The target is Endonuclease V from Candidatus Naiadarchaeales.

Target sequence: MEELFPQKLTLKEANEFQDKLAARLILEDDLNDSIEKIGAATMHTRGDFITISAAIFKTDSDLKKFEIIDKNIVREKSPFPAVPGLESFRDGEILTRILRGFSKPDLFFIEGHGVNHPHKLGLASHVGLALDLPTIAVSRDFIAGRIQTVDGKDAIVENGEARGAILKSGTLKIYVSPGHRISWQTAFELAKKCTKSIYPEPLKIVQQNMIEAINSAVKT

Starting binder sequence: MKEEDLKELKRAYAKVTGNGYLTDQDKEDLKSFARFVREQIARGEDVPDFKALLKALEKAIAE

Predicted structure:
Amino acid sequence: MEELFPQKLTLKEANEFQDKLAARLILEDDLNDSIEKIGAATMHTRGDFITISAAIFKTDSDLKKFEIIDKNIVREKSPFPAVPGLESFRDGEILTRILRGFSKPDLFFIEGHGVNHPHKLGLASHVGLALDLPTIAVSRDFIAGRIQTVDGKDAIVENGEARGAILKSGTLKIYVSPGHRISWQTAFELAKKCTKSIYPEPLKIVQQNMIEAINSAVKT
Amino acid sequence: MKEEDLKELKRAYAKVTGNGYLTDQDKEDLKSFARFVREQIARGEDVPDFKALLKALEKAIAE
């Protein structure tokens, strides 16, 4: 019915498509009050191939214990080239298909960008629309906006709009942005609650799983 | 097309090459990006700008 990951686009067509979809984002809280299952996904790209590591976790009320109840690691040829700002066309269809194969979590943490993106449609936002689920983006890369202190948080602001926040751990920083069906404040607080050191634990675990899978393939 | 979009592409390219050293992974990403740029040129999109970008990408890949 609706094509959410079109191929063979000009740059202009891709950016126009991003702008159109970004207008459909819900950037206020529309998620369960009780968070019991959390999904997470990370990606590694080598040439035209992408490795995705994803899992669903059962968690406790404090968001401190995470037990894997579903996981998958796949390597596939990406349907779209590696173009800065168009990462969701590279990664999003494959990721959406994988995540649809899991039991439904209350939210997904996705390594990448969310609404804090030049066209307000980073990977987490694009995938969040496709799944119709709350998504939170977490990245080590700062790509847009200005930092302003808002209610004790280092918010990321663009065009008078808060689009994310910085989570600090010592000298290290990560950038949190809402994807879909969540406010920037709740995205930050959930990312913070799930973090023991520098990264939300679900993302840390799927990143470790990915690294181990890649290392095992190389050692054979 | 939009000046801001092309500026963002050039900024992302400069970030990769501005490290002064390209890993094999960096070169694979640049080759993928160059393929996209060639497709834009073939479709007649902003040809002078994309030709200049392609030349810079090809130089970085060869180094």

All structures and binding effects described here are computed predictions, not measurements.

## Round 1: position 8

With p.Glu8Phe, the binder ranks far better and becomes the incumbent. The glutamate, in helix 1, rests against the target's Pro118, whereas phenylalanine also reaches Pro84 and Gly85. An aromatic ring probably suits this uncharged patch of loops better than a carboxylate does. The gain comes even though binder Asp5 loses its hydrogen bond to target Asn15, and binder Leu9 its contact with target Leu11.

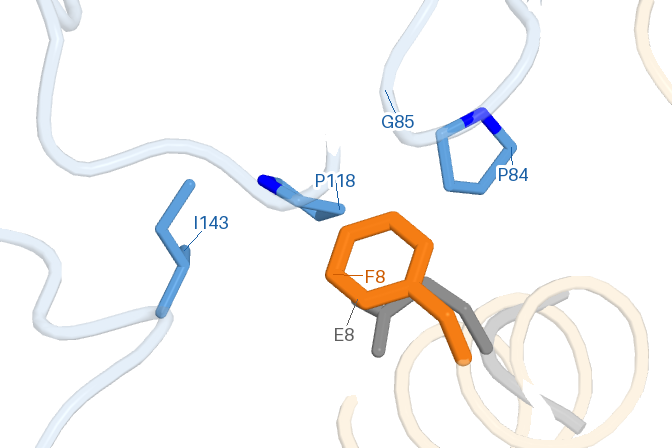
The p.Glu8Phe site, with the old side chain in gray, the new one in orange, and target Pro84, Gly85 and Pro118 in blue. Only one of the repeated predictions is pictured each time, with dashes for its possible hydrogen bonds; some don't hold up in repeat predictions, and the text doesn't count them.

## Round 2: position 24

The predicted effect of p.Asp24Glu is neutral, so the incumbent stays. Either acid on helix 2 only grazes the target's Arg46, and the extra length yields no salt bridge.

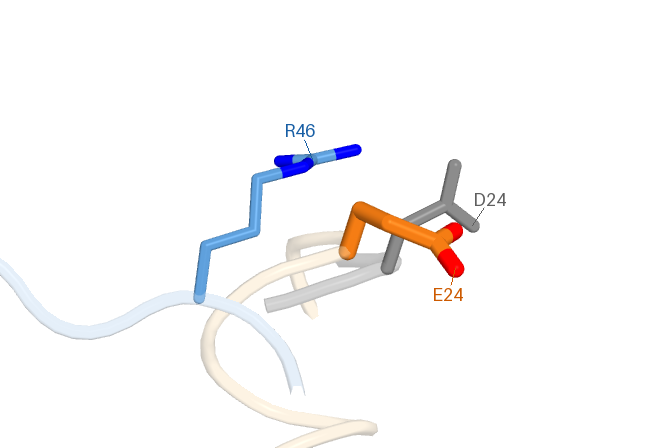
The p.Asp24Glu site beside target Arg46.

## Round 3: positions 29 and 63

Together, p.Asp29Asn + p.Glu63Gln are predicted to stabilize the complex, and both are kept. In helix 2, Asp29 only brushes target Thr45 and Ala82, while Asn29 hydrogen-bonds to the backbone of target Gly47. Unlike a carboxylate, an amide can donate a hydrogen bond. Binder residue 63 has no lasting target contact in either form, making Asn29 the likelier cause, though neither mutation is tested alone.

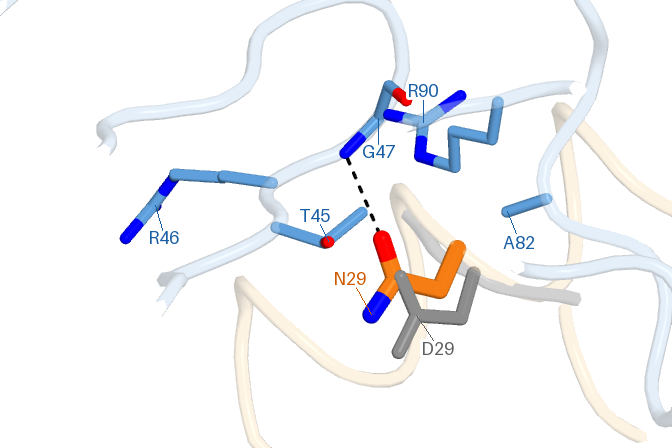
The p.Asp29Asn site with target Thr45, Gly47 and Ala82.

## Round 4: positions 2 and 28

The pair p.Lys2Ser + p.Glu28Ala ranks about level with the incumbent and is dropped. Near the binder's N-terminus, serine gives up a faint contact with target Asp19. In helix 2, alanine still lies against target Arg46, suggesting that this contact does not need the glutamate's charge.

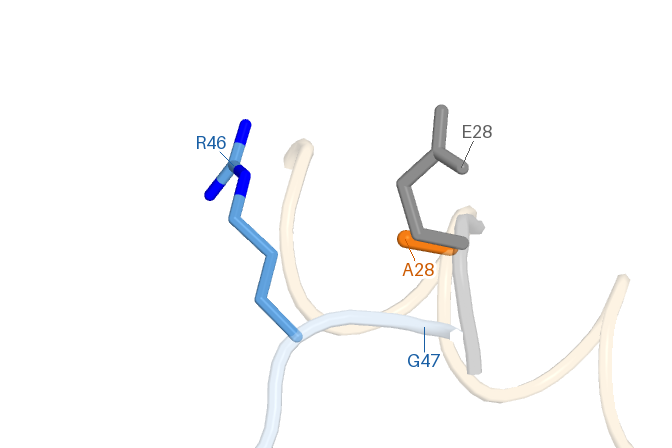
The p.Glu28Ala site with target Arg46 and Gly47.

## Round 5: position 36

For p.Phe36Trp, the predicted effect is strongly negative. From helix 2, Phe36 nestles among the target's Leu11, Phe80, Pro81 and Val83. Tryptophan loses Phe80, while binder Ser32 loses its packing with target Ala82, as do binder Gln40 and Arg43 with target Thr10. The larger ring seems to fit poorly and unsettle its neighbors along the helix.

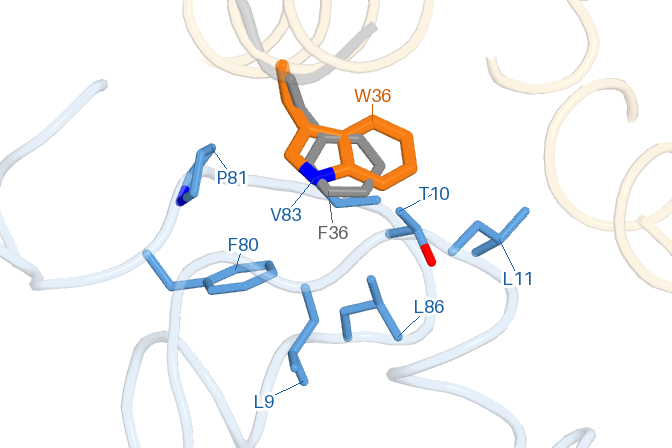
The p.Phe36Trp site among target Leu11, Phe80, Pro81 and Val83.

## Round 6: position 36

The p.Phe36Leu variant ranks far worse than the incumbent. It cannot be placed reliably on the target, so its contacts are unknown. Leucine is hydrophobic too, but presumably lacks the broad, flat surface with which phenylalanine fills this site.

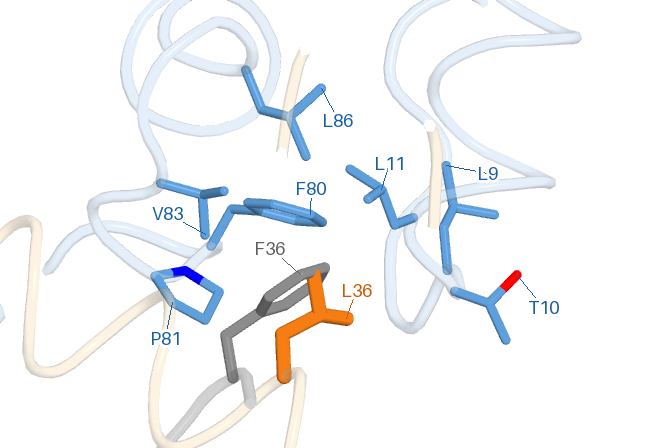
The p.Phe36Leu variant laid onto the incumbent's pose, with target Leu11, Phe80, Pro81 and Val83.

## Round 7: position 50

In helix 3, p.Phe50Tyr is predicted to destabilize the complex. Phenylalanine sits against the target's Leu11, which tyrosine hardly reaches. The added hydroxyl may be awkward to accommodate beside a nonpolar side chain, and the binder keeps Phe50.

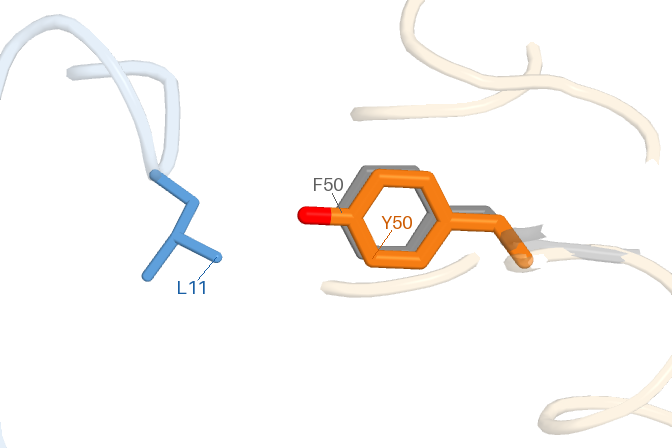
The p.Phe50Tyr site next to target Leu11.

## Round 8: position 43

With p.Arg43Lys, the ranking is essentially unchanged and the incumbent stands. The helix 2 arginine hydrogen-bonds to the backbone of the target's Lys8, leans on its Thr10 and forms a salt bridge with its Glu13. Lysine merely skims the first two, so these interactions apparently contribute little.

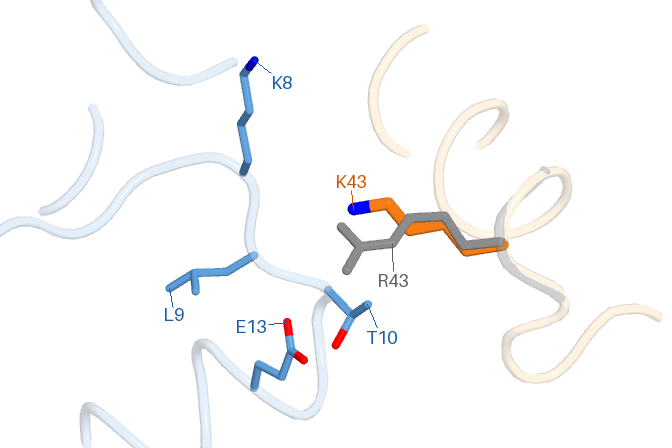
The p.Arg43Lys site with target Lys8, Thr10 and Glu13.

## Round 9: positions 9 and 15

The combination p.Leu9Gln + p.Lys15Ile has a negative predicted effect and is discarded. In helix 1, glutamine replaces leucine's nonpolar contact with target Pro84 with a hydrogen bond to that residue's backbone, and also meets target Leu11. Isoleucine loses lysine's light touch on target Phe142. Other losses include the hydrogen bond from binder Asp5 to target His119. Putting a polar amide on a hydrophobic surface may be costly, but the two mutations' effects cannot be separated.

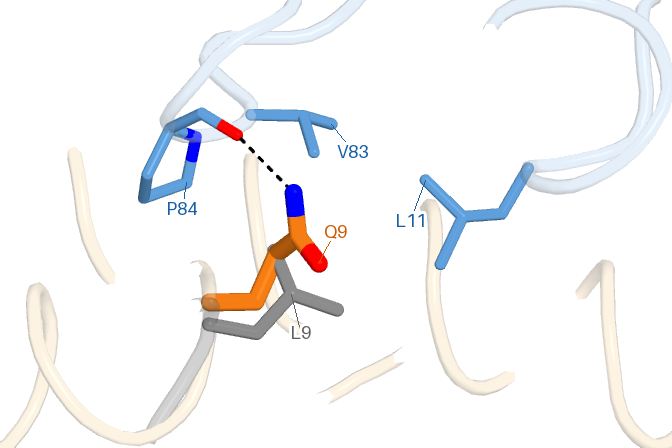
The p.Leu9Gln site with target Leu11, Val83 and Pro84.

## Round 10: position 12

A binder carrying p.Ala12Tyr ranks worse. Both residues contact the target's Pro84 from helix 1, so the large ring gains no new partner, and binder Arg43 loses its salt bridge with target Glu13. Space here may be limited, and the alanine stays.

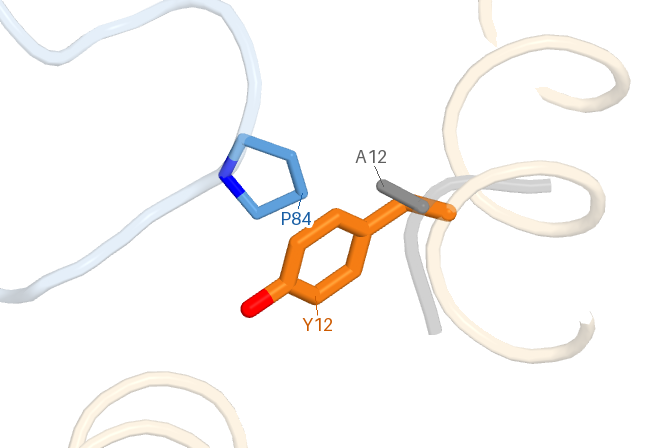
The p.Ala12Tyr site against target Pro84.

## Round 11: position 8

The mutation p.Phe8Glu is predicted to destabilize the complex greatly. Glutamate gives up the ring's contacts with target Pro84 and Gly85 and only grazes Pro118. Contacts regained elsewhere, including binder Leu9 with target Leu11, do not compensate. This mirrors round 1 and strengthens the case for the retained Phe8.

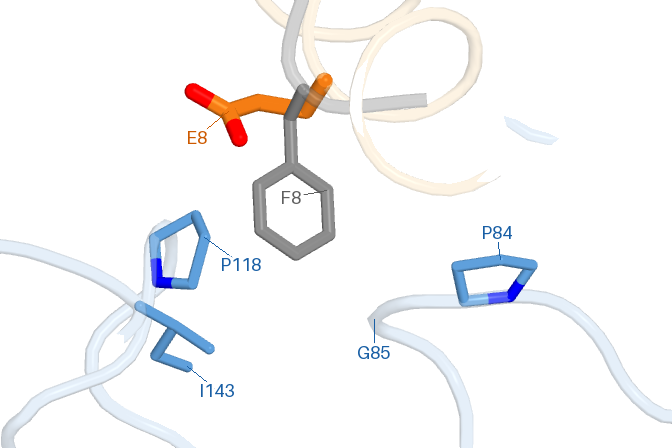
The p.Phe8Glu site with target Pro84, Gly85 and Pro118.

## Round 12: position 13

For p.Tyr13Leu, the predicted effect is positive, giving a new incumbent. Neither side chain makes steady contact with the target. Nearby on helix 1, binder Lys15 gains a salt bridge with target Asp141, while binder Arg43 lets go of target Thr10 and Glu13. Leucine may alter how the helix sits, but direct contacts do not explain the gain.

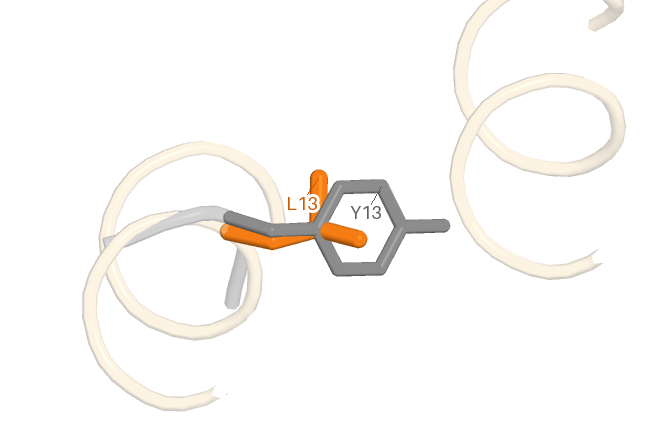
The p.Tyr13Leu site, with no target residue close enough to draw.

## Round 13: position 9

With p.Leu9Val, the design ranks worse, and leucine is retained. Leucine rests on the target's Pro84, which the shorter valine scarcely touches, and binder Glu28 loses a salt bridge with target Arg46. Reduced reach is a plausible cause, as is valine's lower preference for helices.

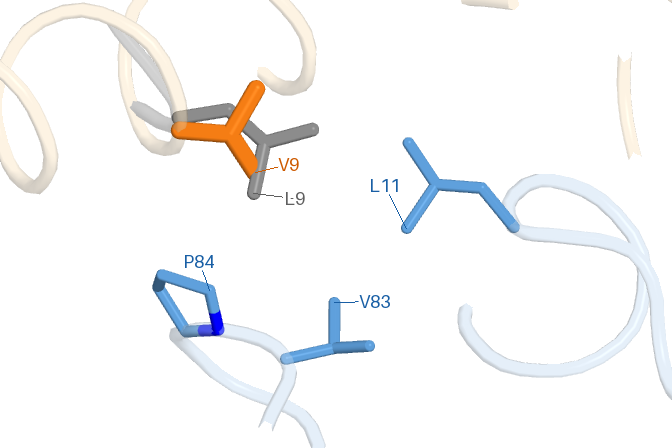
The p.Leu9Val site with target Leu11, Val83 and Pro84.

## Round 14: position 36

The predicted effect of p.Phe36Asp is large and negative, so the incumbent holds. No dependable binding arrangement emerges. Aspartate removes the ring and would bring a charge into the hydrophobic site around target Leu11 and Phe80, both probably costly changes.

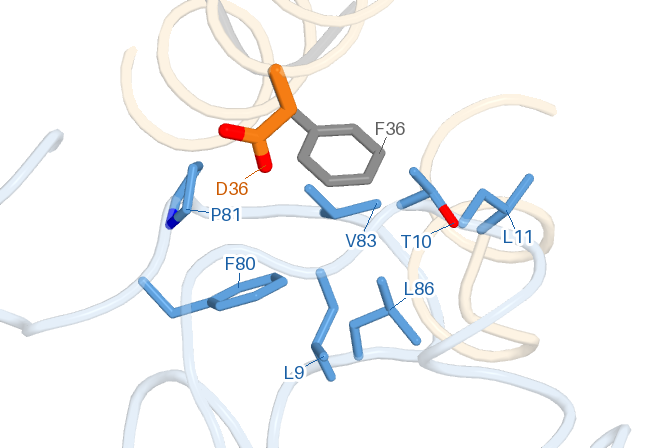
The p.Phe36Asp variant laid onto the incumbent's pose, with target Leu11, Phe80, Pro81 and Val83.

## Round 15: position 33

The p.Phe33Trp variant ranks about the same and is not adopted. Either ring lies against the target's Val83 and Pro84. This part of helix 2 appears to have room for a larger aromatic, unlike position 36 a turn away.

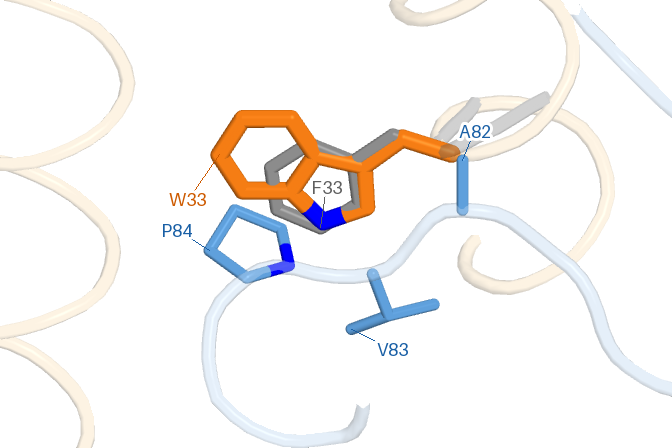
The p.Phe33Trp site with target Ala82, Val83 and Pro84.

## Round 16: position 24

On the current incumbent, p.Asp24Glu has no appreciable predicted effect and is set aside. As in round 2, both acids make only marginal contact with the target's Arg46.

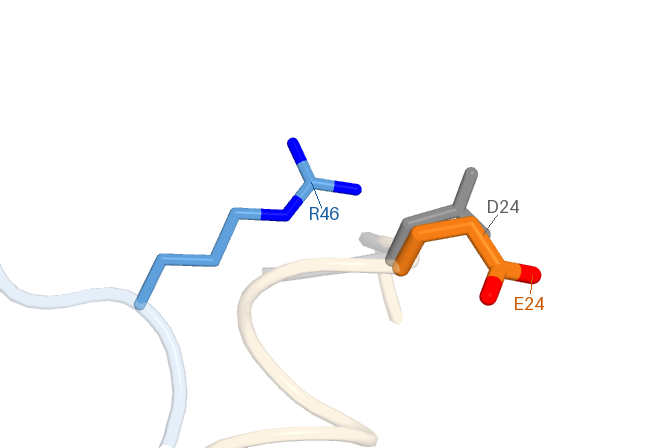
The p.Asp24Glu site near target Arg46.

## Round 17: positions 5 and 40

Combined, p.Asp5Leu + p.Gln40Leu are predicted to destabilize the complex severely and are rejected. In the incumbent, Asp5 on helix 1 hydrogen-bonds to target His119, while Gln40 on helix 2 touches target Thr10 and hydrogen-bonds to the backbone of target Leu11. Leucine side chains can make neither bond, which may explain the result. However, the variant's placement is uncertain, and neither mutation is tested alone.

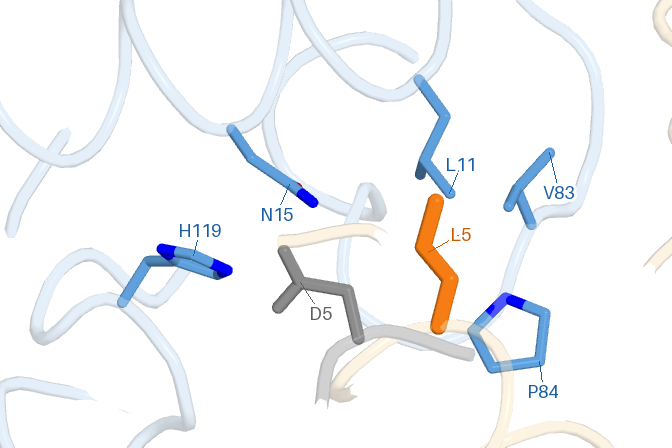
The p.Asp5Leu site, with the variant laid onto the incumbent's pose near target Leu11, Asn15 and His119.

## The resulting binder

The best design is the incumbent from round 12, carrying p.Glu8Phe + p.Tyr13Leu + p.Asp29Asn + p.Glu63Gln. It ranks far better than the start, and its interface is predicted with confidence.

Final sequence: MKEEDLKFLKRALAKVTGNGYLTDQDKENLKSFARFVREQIARGEDVPDFKALLKALEKAIAQ

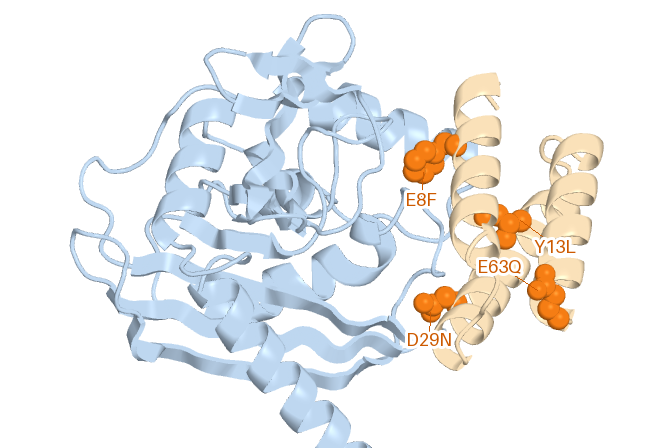
The whole final complex, with the target in pale blue, the binder in pale orange, and side chains that differ from the start as orange spheres.

## What this target wants

The predictions favor a binder anchored by two phenylalanines. Phe8 covers the target's Pro84, Gly85 and Pro118, and Phe36 fits among its Leu11, Phe80, Pro81 and Val83. Nonpolar binder residues support them: Leu9 and the small Ala12 against target Pro84, Phe50 against target Leu11, and either phenylalanine or tryptophan at position 33.

Around this core, the predictions favor keeping the binder's hydrogen-bonding Asp5, Asn29 and Gln40, although the evidence for each comes from paired mutations. Leucine is preferred to tyrosine at position 13, apparently for indirect reasons. Binder positions 2, 24, 28 and 43 tolerate the substitutions tried.

The changes to avoid most, by these predictions, are glutamate at position 8, tryptophan, leucine or aspartate at 36, and leucines at 5 and 40 together. Valine at 9 and tyrosine at 12 or 50 are also disfavored. The target's nonpolar surface appears to need side chains of matching size and shape as well as hydrophobic character.